# Nanobody recognition of an Arthrobacter CdiI immunity protein domain

A loop phenylalanine was the most distinctive residue of the site examined on the target, a CdiI immunity protein domain-containing protein from Arthrobacter. Helices bearing acidic residues and leucines completed the surface. All structures were modeled, and every effect on binding is a prediction rather than a measurement.

Target sequence: MQFETAYTAMTTSFLTLREVHLHYLNSGGSFDELEVDAYLHGLAPLPREERNCLAQALNELLDDLLAAGLPACAARATYSGSFPADGDQGVGRVDATVAGGTVLG

Starting nanobody: QVQLVESGGGLVQPGGSLRLSCAASGFIFRILVMGWYRQAPGKQRELVARFINFRIAEYADSVKGRFTISGDNAKNTVYLQMNSLKPEDTAVYYCNAKIRRALGPSSIYDYWGQGTQVTVSS

The two are predicted to dock like this:
């Protein structure tokens, strides 16, 4: 589940909900800290674009920790909006960018 | 401004104990790491112990089992309990912290205290 990869990235990297939420807001997110917290615990959904905005915010904070020489989760927060299965259209990977058949934050 | 204030250094006999404290003050969004480095005359500064996210302790091999780092996140303070002190532990001990000062990435900075002398001699 997308929320699980985001939760793992946050907790394994010792990022607080506060700092994640504030960067998510700065990145264009629109949901409050409690709504984001509920999503991260699998208690309530967020719209796709909001989930992807949160994932991008998390991955930027992971990069910040790594650049500072601090522990960070080896796995990234994942995005939703993958291309259809390989047999039909060929999908290499999910990208973070907003595009036509891809959901991005 | 962010300031780190160390205390607790001094003169002690071999086998003795000291407890160092380091408190961070100023405009701090979040402390990510606090700990101690030490520097003896004519030597490079070396890591002694660090406390990551007020949860994970890391120690230099030379102090494992003798030194214990702990902290109080509410007070932005870490402590170093130094037991079974040896003459080799004689050095200036510097508090170091990696601190997020502002929102978002690229906001993590290193800060250093002024140092506190620890002298272990008979």
């Amino acid at each position: 589940m997308q929320f699980e990869t985001a939760y793992t990235a946050m907790t394994t990297s010792f990022l607080t909900l506060r700092e994640v939420h504030l960067h998510y807001l700065n990145s264009g997110g629109s949901f409050d800290e409690l709504e984001v917290d509920a999503y991260l615990h699998g208690l309530a959904p967020l719209p796709r674009e909001e989930r992807n905005c949160l994932a991008q915010a998390l991955n930027e904070l992971l990069d910040d920790l790594l650049a500072a020489g601090l522990p960070a989760c080896a796995a990234r927060a994942t995005y939703s909006g993958s291309f259809p299965a390989d047999g039909d259209q060929g999908v290499g990977r999910v990208d973070a960018t907003v595009a036509g058949g891809t959901v991005l934050g | 401004q962010v300031q780190l204030v160390e205390s607790g250094g001094g003169l002690v006999q071999p086998g003795g104990s000291l407890r160092l404290s380091c408190a961070a003050s100023g405009f701090i969004f979040r402390i990510l790491v606090m700990g101690w480095y030490r520097q003896a005359p004519g030597k490079q500064r070396e890591l002694v112990a660090r406390f990551i996210n007020f949860r994970i302790a890391e120690y230099a091999d030379s102090v494992k089992g003798r030194f214990t780092i702990s902290g109080d996140n509410a007070k932005n303070t870490v402590y170093l309990q130094m037991n079974s002190l040896k003459p080799e532990d004689t050095a200036v001990y510097y508090c170091n912290a990696k601190i997020r000062r502002a929102l978002g990435p690229s906001s993590i900075y290193d800060y250093w205290g002024q140092g506190t002398q620890v002298t272990v001699s008979s």

Numbering is sequential along each chain, with no antibody scheme applied. Initially, the nanobody's CDR1 met target Glu19, Leu22 and Leu70, its CDR2 gathered around target Phe14, and its CDR3 engaged target Glu19, Asp64 and their neighbors. Each variant was built from, and compared with, the best design so far, termed the current lead. All mutations were in the nanobody.

## 1. Leu32→Ile + Pro105→Asp

Leu32→Ile + Pro105→Asp tentatively reduced predicted binding. Leu32 (CDR1) had rested against target Leu70, and Pro105 (CDR3) against target His23 and Asp64. The variant could not be placed reliably. An aspartate beside Asp64 may have been repelled, although the altered branching at 32 could also have contributed.

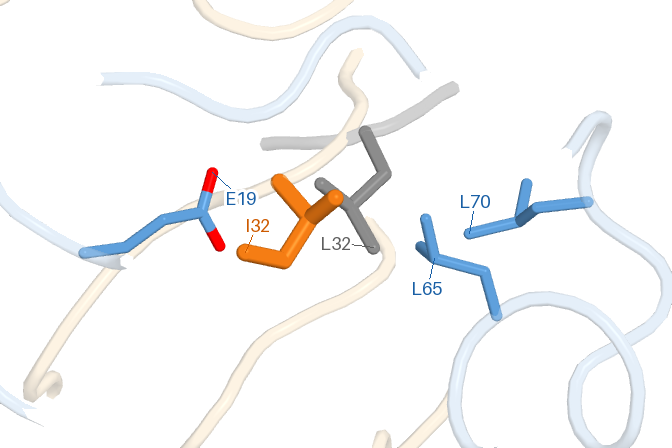
Leu32→Ile near target Glu19, Leu65 and Leu70, with the old side chain gray, the new one orange and target residues blue. Here and below, any dashes link polar atoms that lie close in one sampled model; the text counts only contacts that most of the models share.

## 2. Leu32→Val + Arg100→Asp

Following Leu32→Val + Arg100→Asp, the nanobody was expected to bind less tightly. Arg100 (CDR3) had formed salt bridges with target Glu19 and Asp64. No dependable pose emerged, but charge reversal between these carboxylates was a plausible cause, as was valine's shorter reach toward target Leu70.

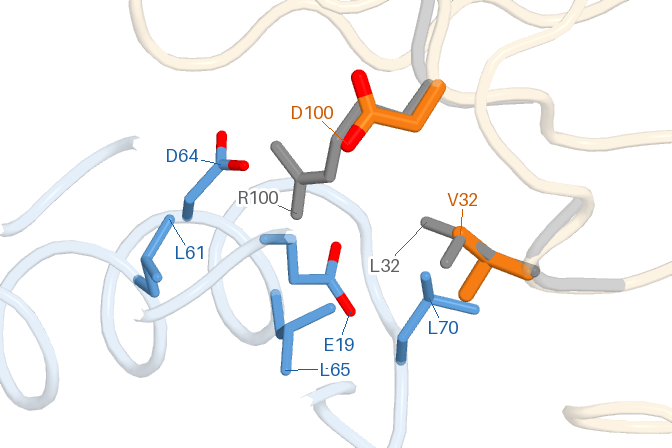
Leu32→Val + Arg100→Asp, overlaid on the earlier pose, near target Glu19, Asp64 and Leu70.

## 3. Arg55→Lys + Pro105→Glu

Next to the current lead, the Arg55→Lys + Pro105→Glu variant was predicted to bind worse. Arg55 (CDR2) had lain against target Phe14, and the new binding mode was uncertain. Lysine lacks the flat guanidinium group that suits an aromatic ring, while glutamate again brought negative charge toward target Asp64.

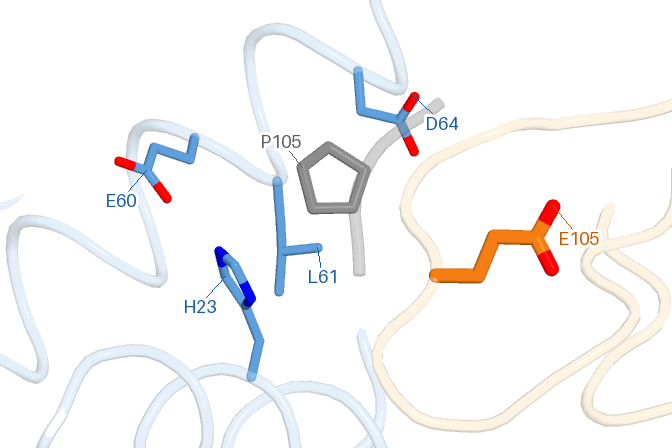
Pro105→Glu, overlaid on the earlier pose, near target His23, Glu60 and Asp64.

## 4. Arg30→Ser + Leu103→Pro

Arg30→Ser + Leu103→Pro seemed to help modeled binding, and the variant became the current lead. Arg30 (CDR1) had hydrogen-bonded to the target's Phe14 backbone, packed against Thr16 and Glu19, and formed a salt bridge with the latter; serine only grazed Glu19. Pro103 (CDR3) retained leucine's contact with target Leu22. These contacts did not explain the gain. Proline may have stiffened the loop favorably, but neither mutation was tested alone.

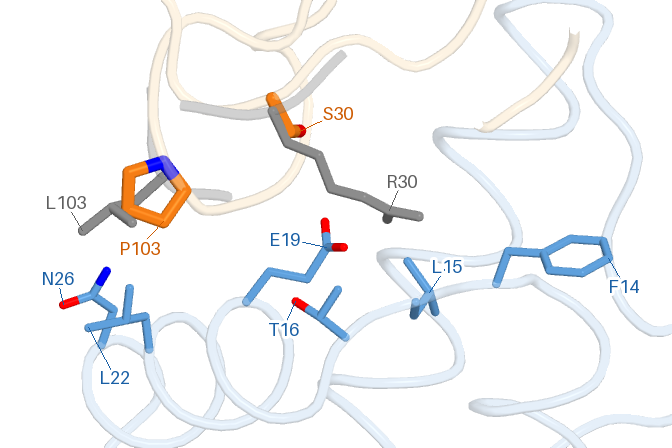
Arg30→Ser + Leu103→Pro near target Phe14, Thr16, Glu19 and Leu22.

## 5. Arg55→Gln + Pro103→Asp

After Arg55→Gln + Pro103→Asp, the nanobody showed a large loss in predicted affinity. The original residues had covered target Phe14 and Leu22, respectively, and no credible complex was obtained without them. Glutamine removed the cation from the ring, and aspartate offered charge to a hydrophobic patch; either could have been costly.

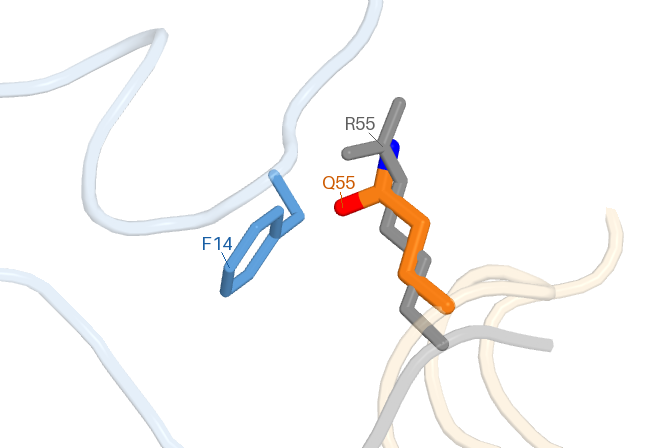
Arg55→Gln beside target Phe14.

## 6. Asn53→Ser + Pro105→Lys

The model suggested that Asn53→Ser + Pro105→Lys left affinity far lower than before, with no well-defined pose. Asn53 (CDR2) had touched target Phe14, which serine might reach less well. Lysine seemed electrostatically suited to target Asp64, so proline's shape may have mattered more than charge, although the accompanying mutation prevented a firm conclusion.

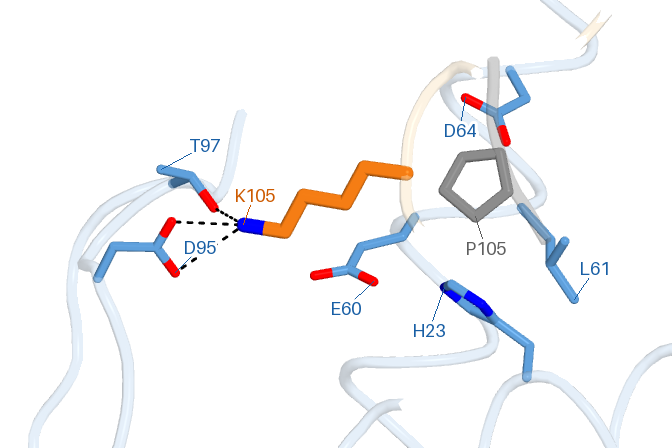
Pro105→Lys near target His23, Glu60, Leu61 and Asp64.

## 7. Arg55→Val + Pro105→His

Predicted binding after Arg55→Val + Pro105→His was sharply reduced, and the nanobody's placement was unresolved. Valine probably could not cover target Phe14 as arginine had. Histidine, like the other replacements at 105, removed proline's backbone constraint beside target His23 and Asp64.

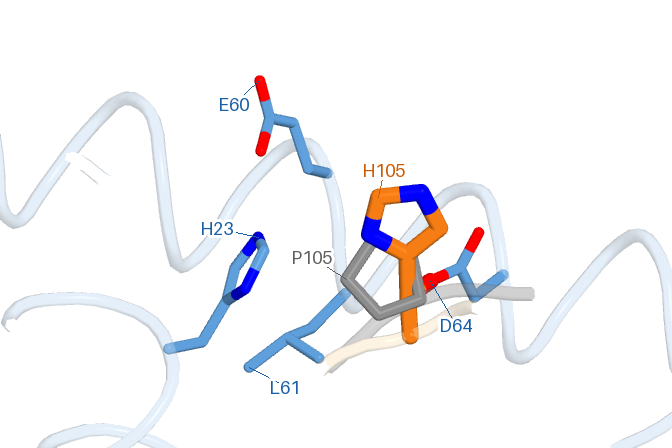
Pro105→His near target His23, Glu60, Leu61 and Asp64.

## 8. Lys98→Arg + Ile108→Tyr

Following Lys98→Arg + Ile108→Tyr, the nanobody was expected to bind much less tightly. These CDR3 residues had packed against target Leu70 and Ala68, respectively. Both replacements were bulkier and may have crowded the end of the target helix, but the pose was too uncertain to confirm this.

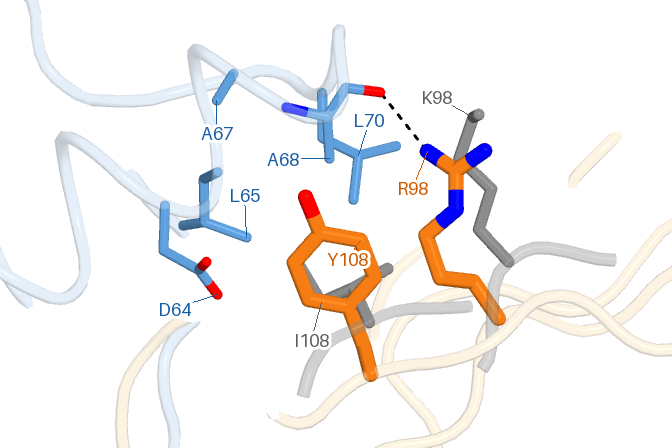
Lys98→Arg + Ile108→Tyr near target Asp64, Ala68 and Leu70.

## 9. Phe29→Trp + Asn53→Phe

Against the current lead, the Phe29→Trp + Asn53→Phe variant was computed to bind far worse. Phe29 (CDR1) had sat against target Arg18, Glu19 and Leu22, and Asn53 against target Phe14. The larger rings may not have fitted these surfaces, though no trustworthy structure was available to inspect.

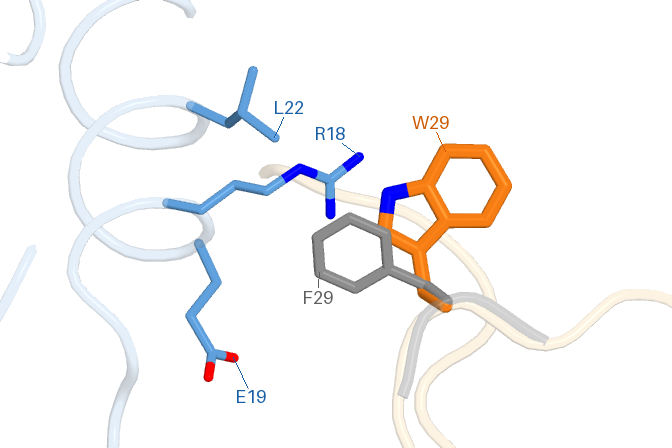
Phe29→Trp, overlaid on the earlier pose, near target Arg18, Glu19 and Leu22.

## 10. Leu32→Phe + Asn53→Arg

Leu32→Phe + Asn53→Arg appeared to hurt modeled binding severely, leaving no convincing pose. Phenylalanine may have been too bulky for leucine's place against target Leu70. Smaller, aromatic and cationic replacements of Asn53 had now all accompanied losses, hinting at a specific fit beside target Phe14.

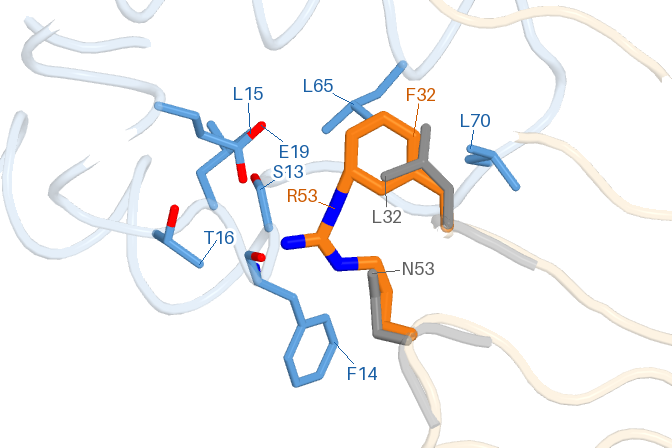
Leu32→Phe + Asn53→Arg, overlaid on the earlier pose, near target Phe14, Leu65 and Leu70.

## 11. Leu32→Ile + Pro103→Leu

Leu32→Ile + Pro103→Leu brought a large loss in predicted affinity. Whether the contacts with target Leu70 and Leu22 survived could not be determined. Both positions stayed hydrophobic, which pointed to side-chain shape at 32, loop rigidity at 103, or both.

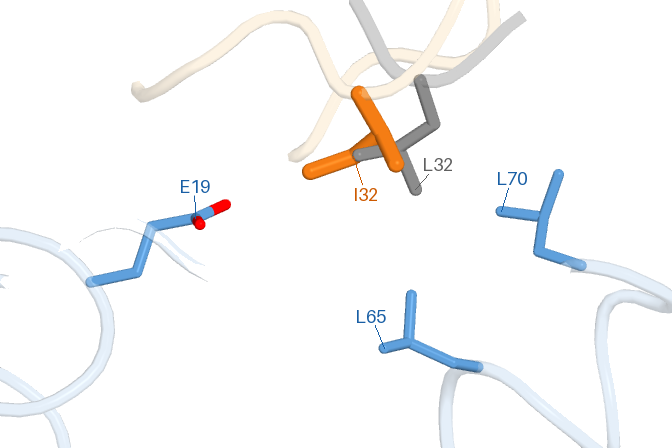
Leu32→Ile near target Glu19, Leu65 and Leu70.

## 12. Val33→Ala

The model suggested that Val33→Ala left affinity higher than before, and the variant became the current lead. Valine in CDR1 had packed against target Leu70, whereas alanine made only marginal contact. Meanwhile, nanobody Arg50 (CDR2) gained a hydrogen bond to the backbone of target Gly69. The smaller side chain probably allowed that target loop to settle closer.

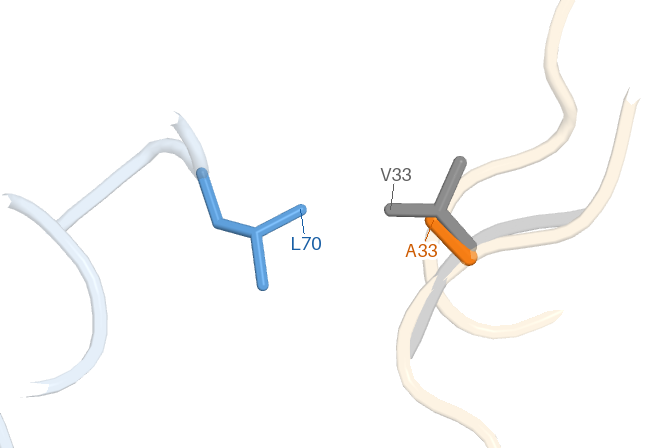
Val33→Ala beside target Leu70.

## 13. Ser30→Arg + Ser107→Gln

Predicted binding after Ser30→Arg + Ser107→Gln was greatly improved, and both mutations entered the current lead. Where serine had only grazed target Glu19, Arg30 recovered the salt bridge, the packing against Thr16 and Glu19, and the hydrogen bond to the Phe14 backbone. Position 107 (CDR3) merely brushed target Asp64 before and after. Arginine was thus the likelier contributor, although its effect was not isolated.

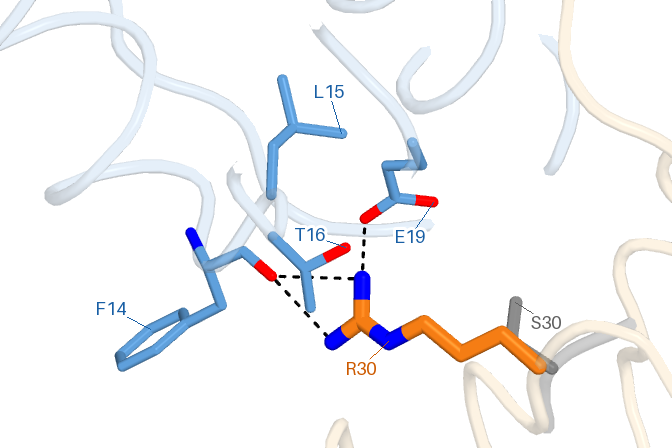
Ser30→Arg near target Phe14, Leu15, Thr16 and Glu19.

## 14. Phe29→Leu + Gly104→Asn

Following Phe29→Leu + Gly104→Asn, the nanobody was expected to bind far less tightly. Position 29 kept target Glu19 but exchanged Leu22 for Arg18. Gly104 (CDR3) had lightly touched target His23, Leu61 and Asp64, whereas asparagine only skimmed Asn26.

Nanobody Pro103 lost target Leu22, and Pro105 and Ser106 lost their packing and backbone hydrogen bond, respectively, with target Asp64. Nanobody Leu32 gained contact with target Leu65, and Arg100 packed against target Leu61 and hydrogen-bonded to its backbone. These additions evidently did not offset what appeared to be a displaced CDR3.

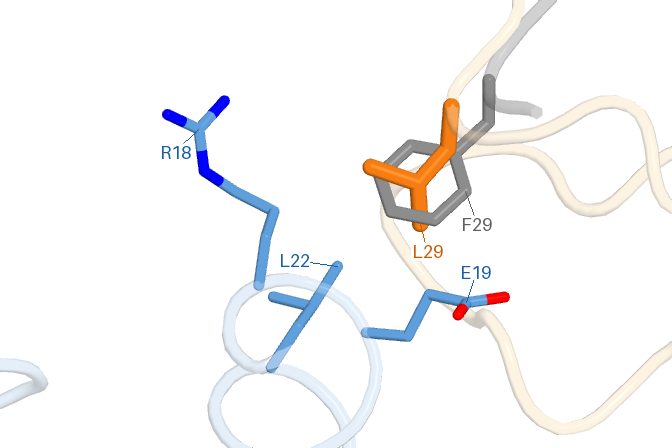
Phe29→Leu near target Arg18, Glu19 and Leu22.

## 15. Phe54→Tyr + Gln107→Gly

Next to the current lead, the Phe54→Tyr + Gln107→Gly variant was predicted to bind much worse. Neither residue at 54 (CDR2) contacted the target consistently, and position 107 still only brushed target Asp64. However, nanobody Ser106 lost its backbone hydrogen bond to Asp64, perhaps because the adjacent glycine loosened the loop.

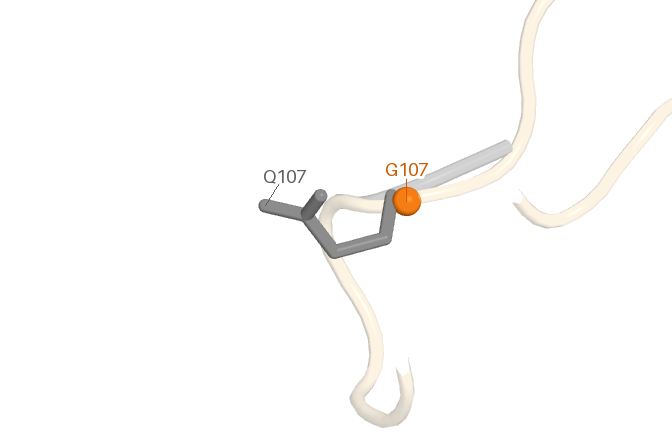
Gln107→Gly, with no target residue close enough to be drawn.

## 16. Gly104→Ile

Gly104→Ile seemed to hurt modeled binding substantially. Isoleucine packed against target Asn26 in place of glycine's light contacts with His23, Leu61 and Asp64. Target Asp64 lost its salt bridge with nanobody Arg100, its packing with Pro105 and its hydrogen bond with Ser106. Echoing the asparagine variant, this single mutation suggested that a side chain at 104 pushed the loop away from Asp64.

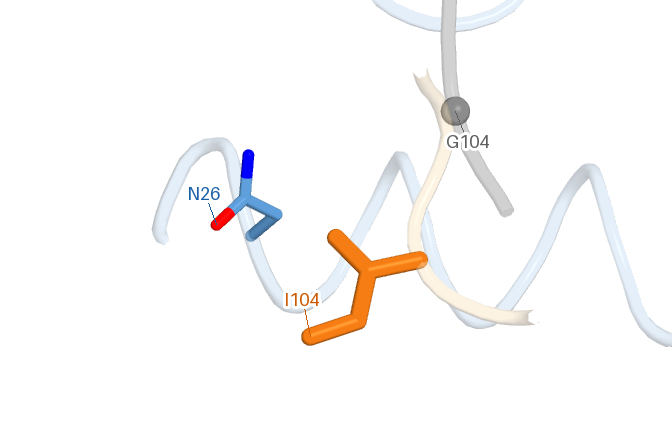
Gly104→Ile beside target Asn26, with the old binder overlaid on the new pose.

## Final design and requirements of the site

The best design was variant 13, which differed from the start by Val33→Ala + Leu103→Pro + Ser107→Gln. Its interface was modeled with confidence, and its predicted binding was far better than that of the starting nanobody.

Final nanobody: QVQLVESGGGLVQPGGSLRLSCAASGFIFRILAMGWYRQAPGKQRELVARFINFRIAEYADSVKGRFTISGDNAKNTVYLQMNSLKPEDTAVYYCNAKIRRAPGPSQIYDYWGQGTQVTVSS

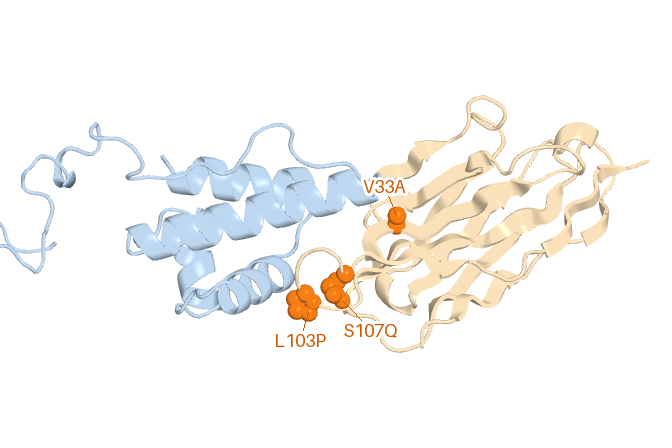
The final complex, with the target pale blue, the nanobody pale orange and side chains differing from the start as orange spheres.

The predictions favored arginines facing the target's acidic residues: Arg30 at Glu19, and Arg100 spanning Glu19 and Asp64. They also favored a compact, constrained CDR3, with Pro103 on target Leu22, glycine at 104, and Pro105 and the Ser106 backbone on target Asp64.

Target Phe14 was best enclosed by Asn53, Arg55 and Ile56, and target Leu22 was also covered by Phe29. Around target Ala68 to Pro71, the preferred binder offered aliphatic packing from Leu32, Ile52, Lys98 and Ile108, a small residue at 33, and hydrogen bonds from Arg50 and Lys98 to the target backbone.

The predictions argued against a side chain at 104, replacement of either proline, acidic residues near target Glu19 or Asp64, and added bulk around target Leu70. Only the preferences at 33 and 104 rested on single mutations; the others were inferred from paired changes and modeled contacts.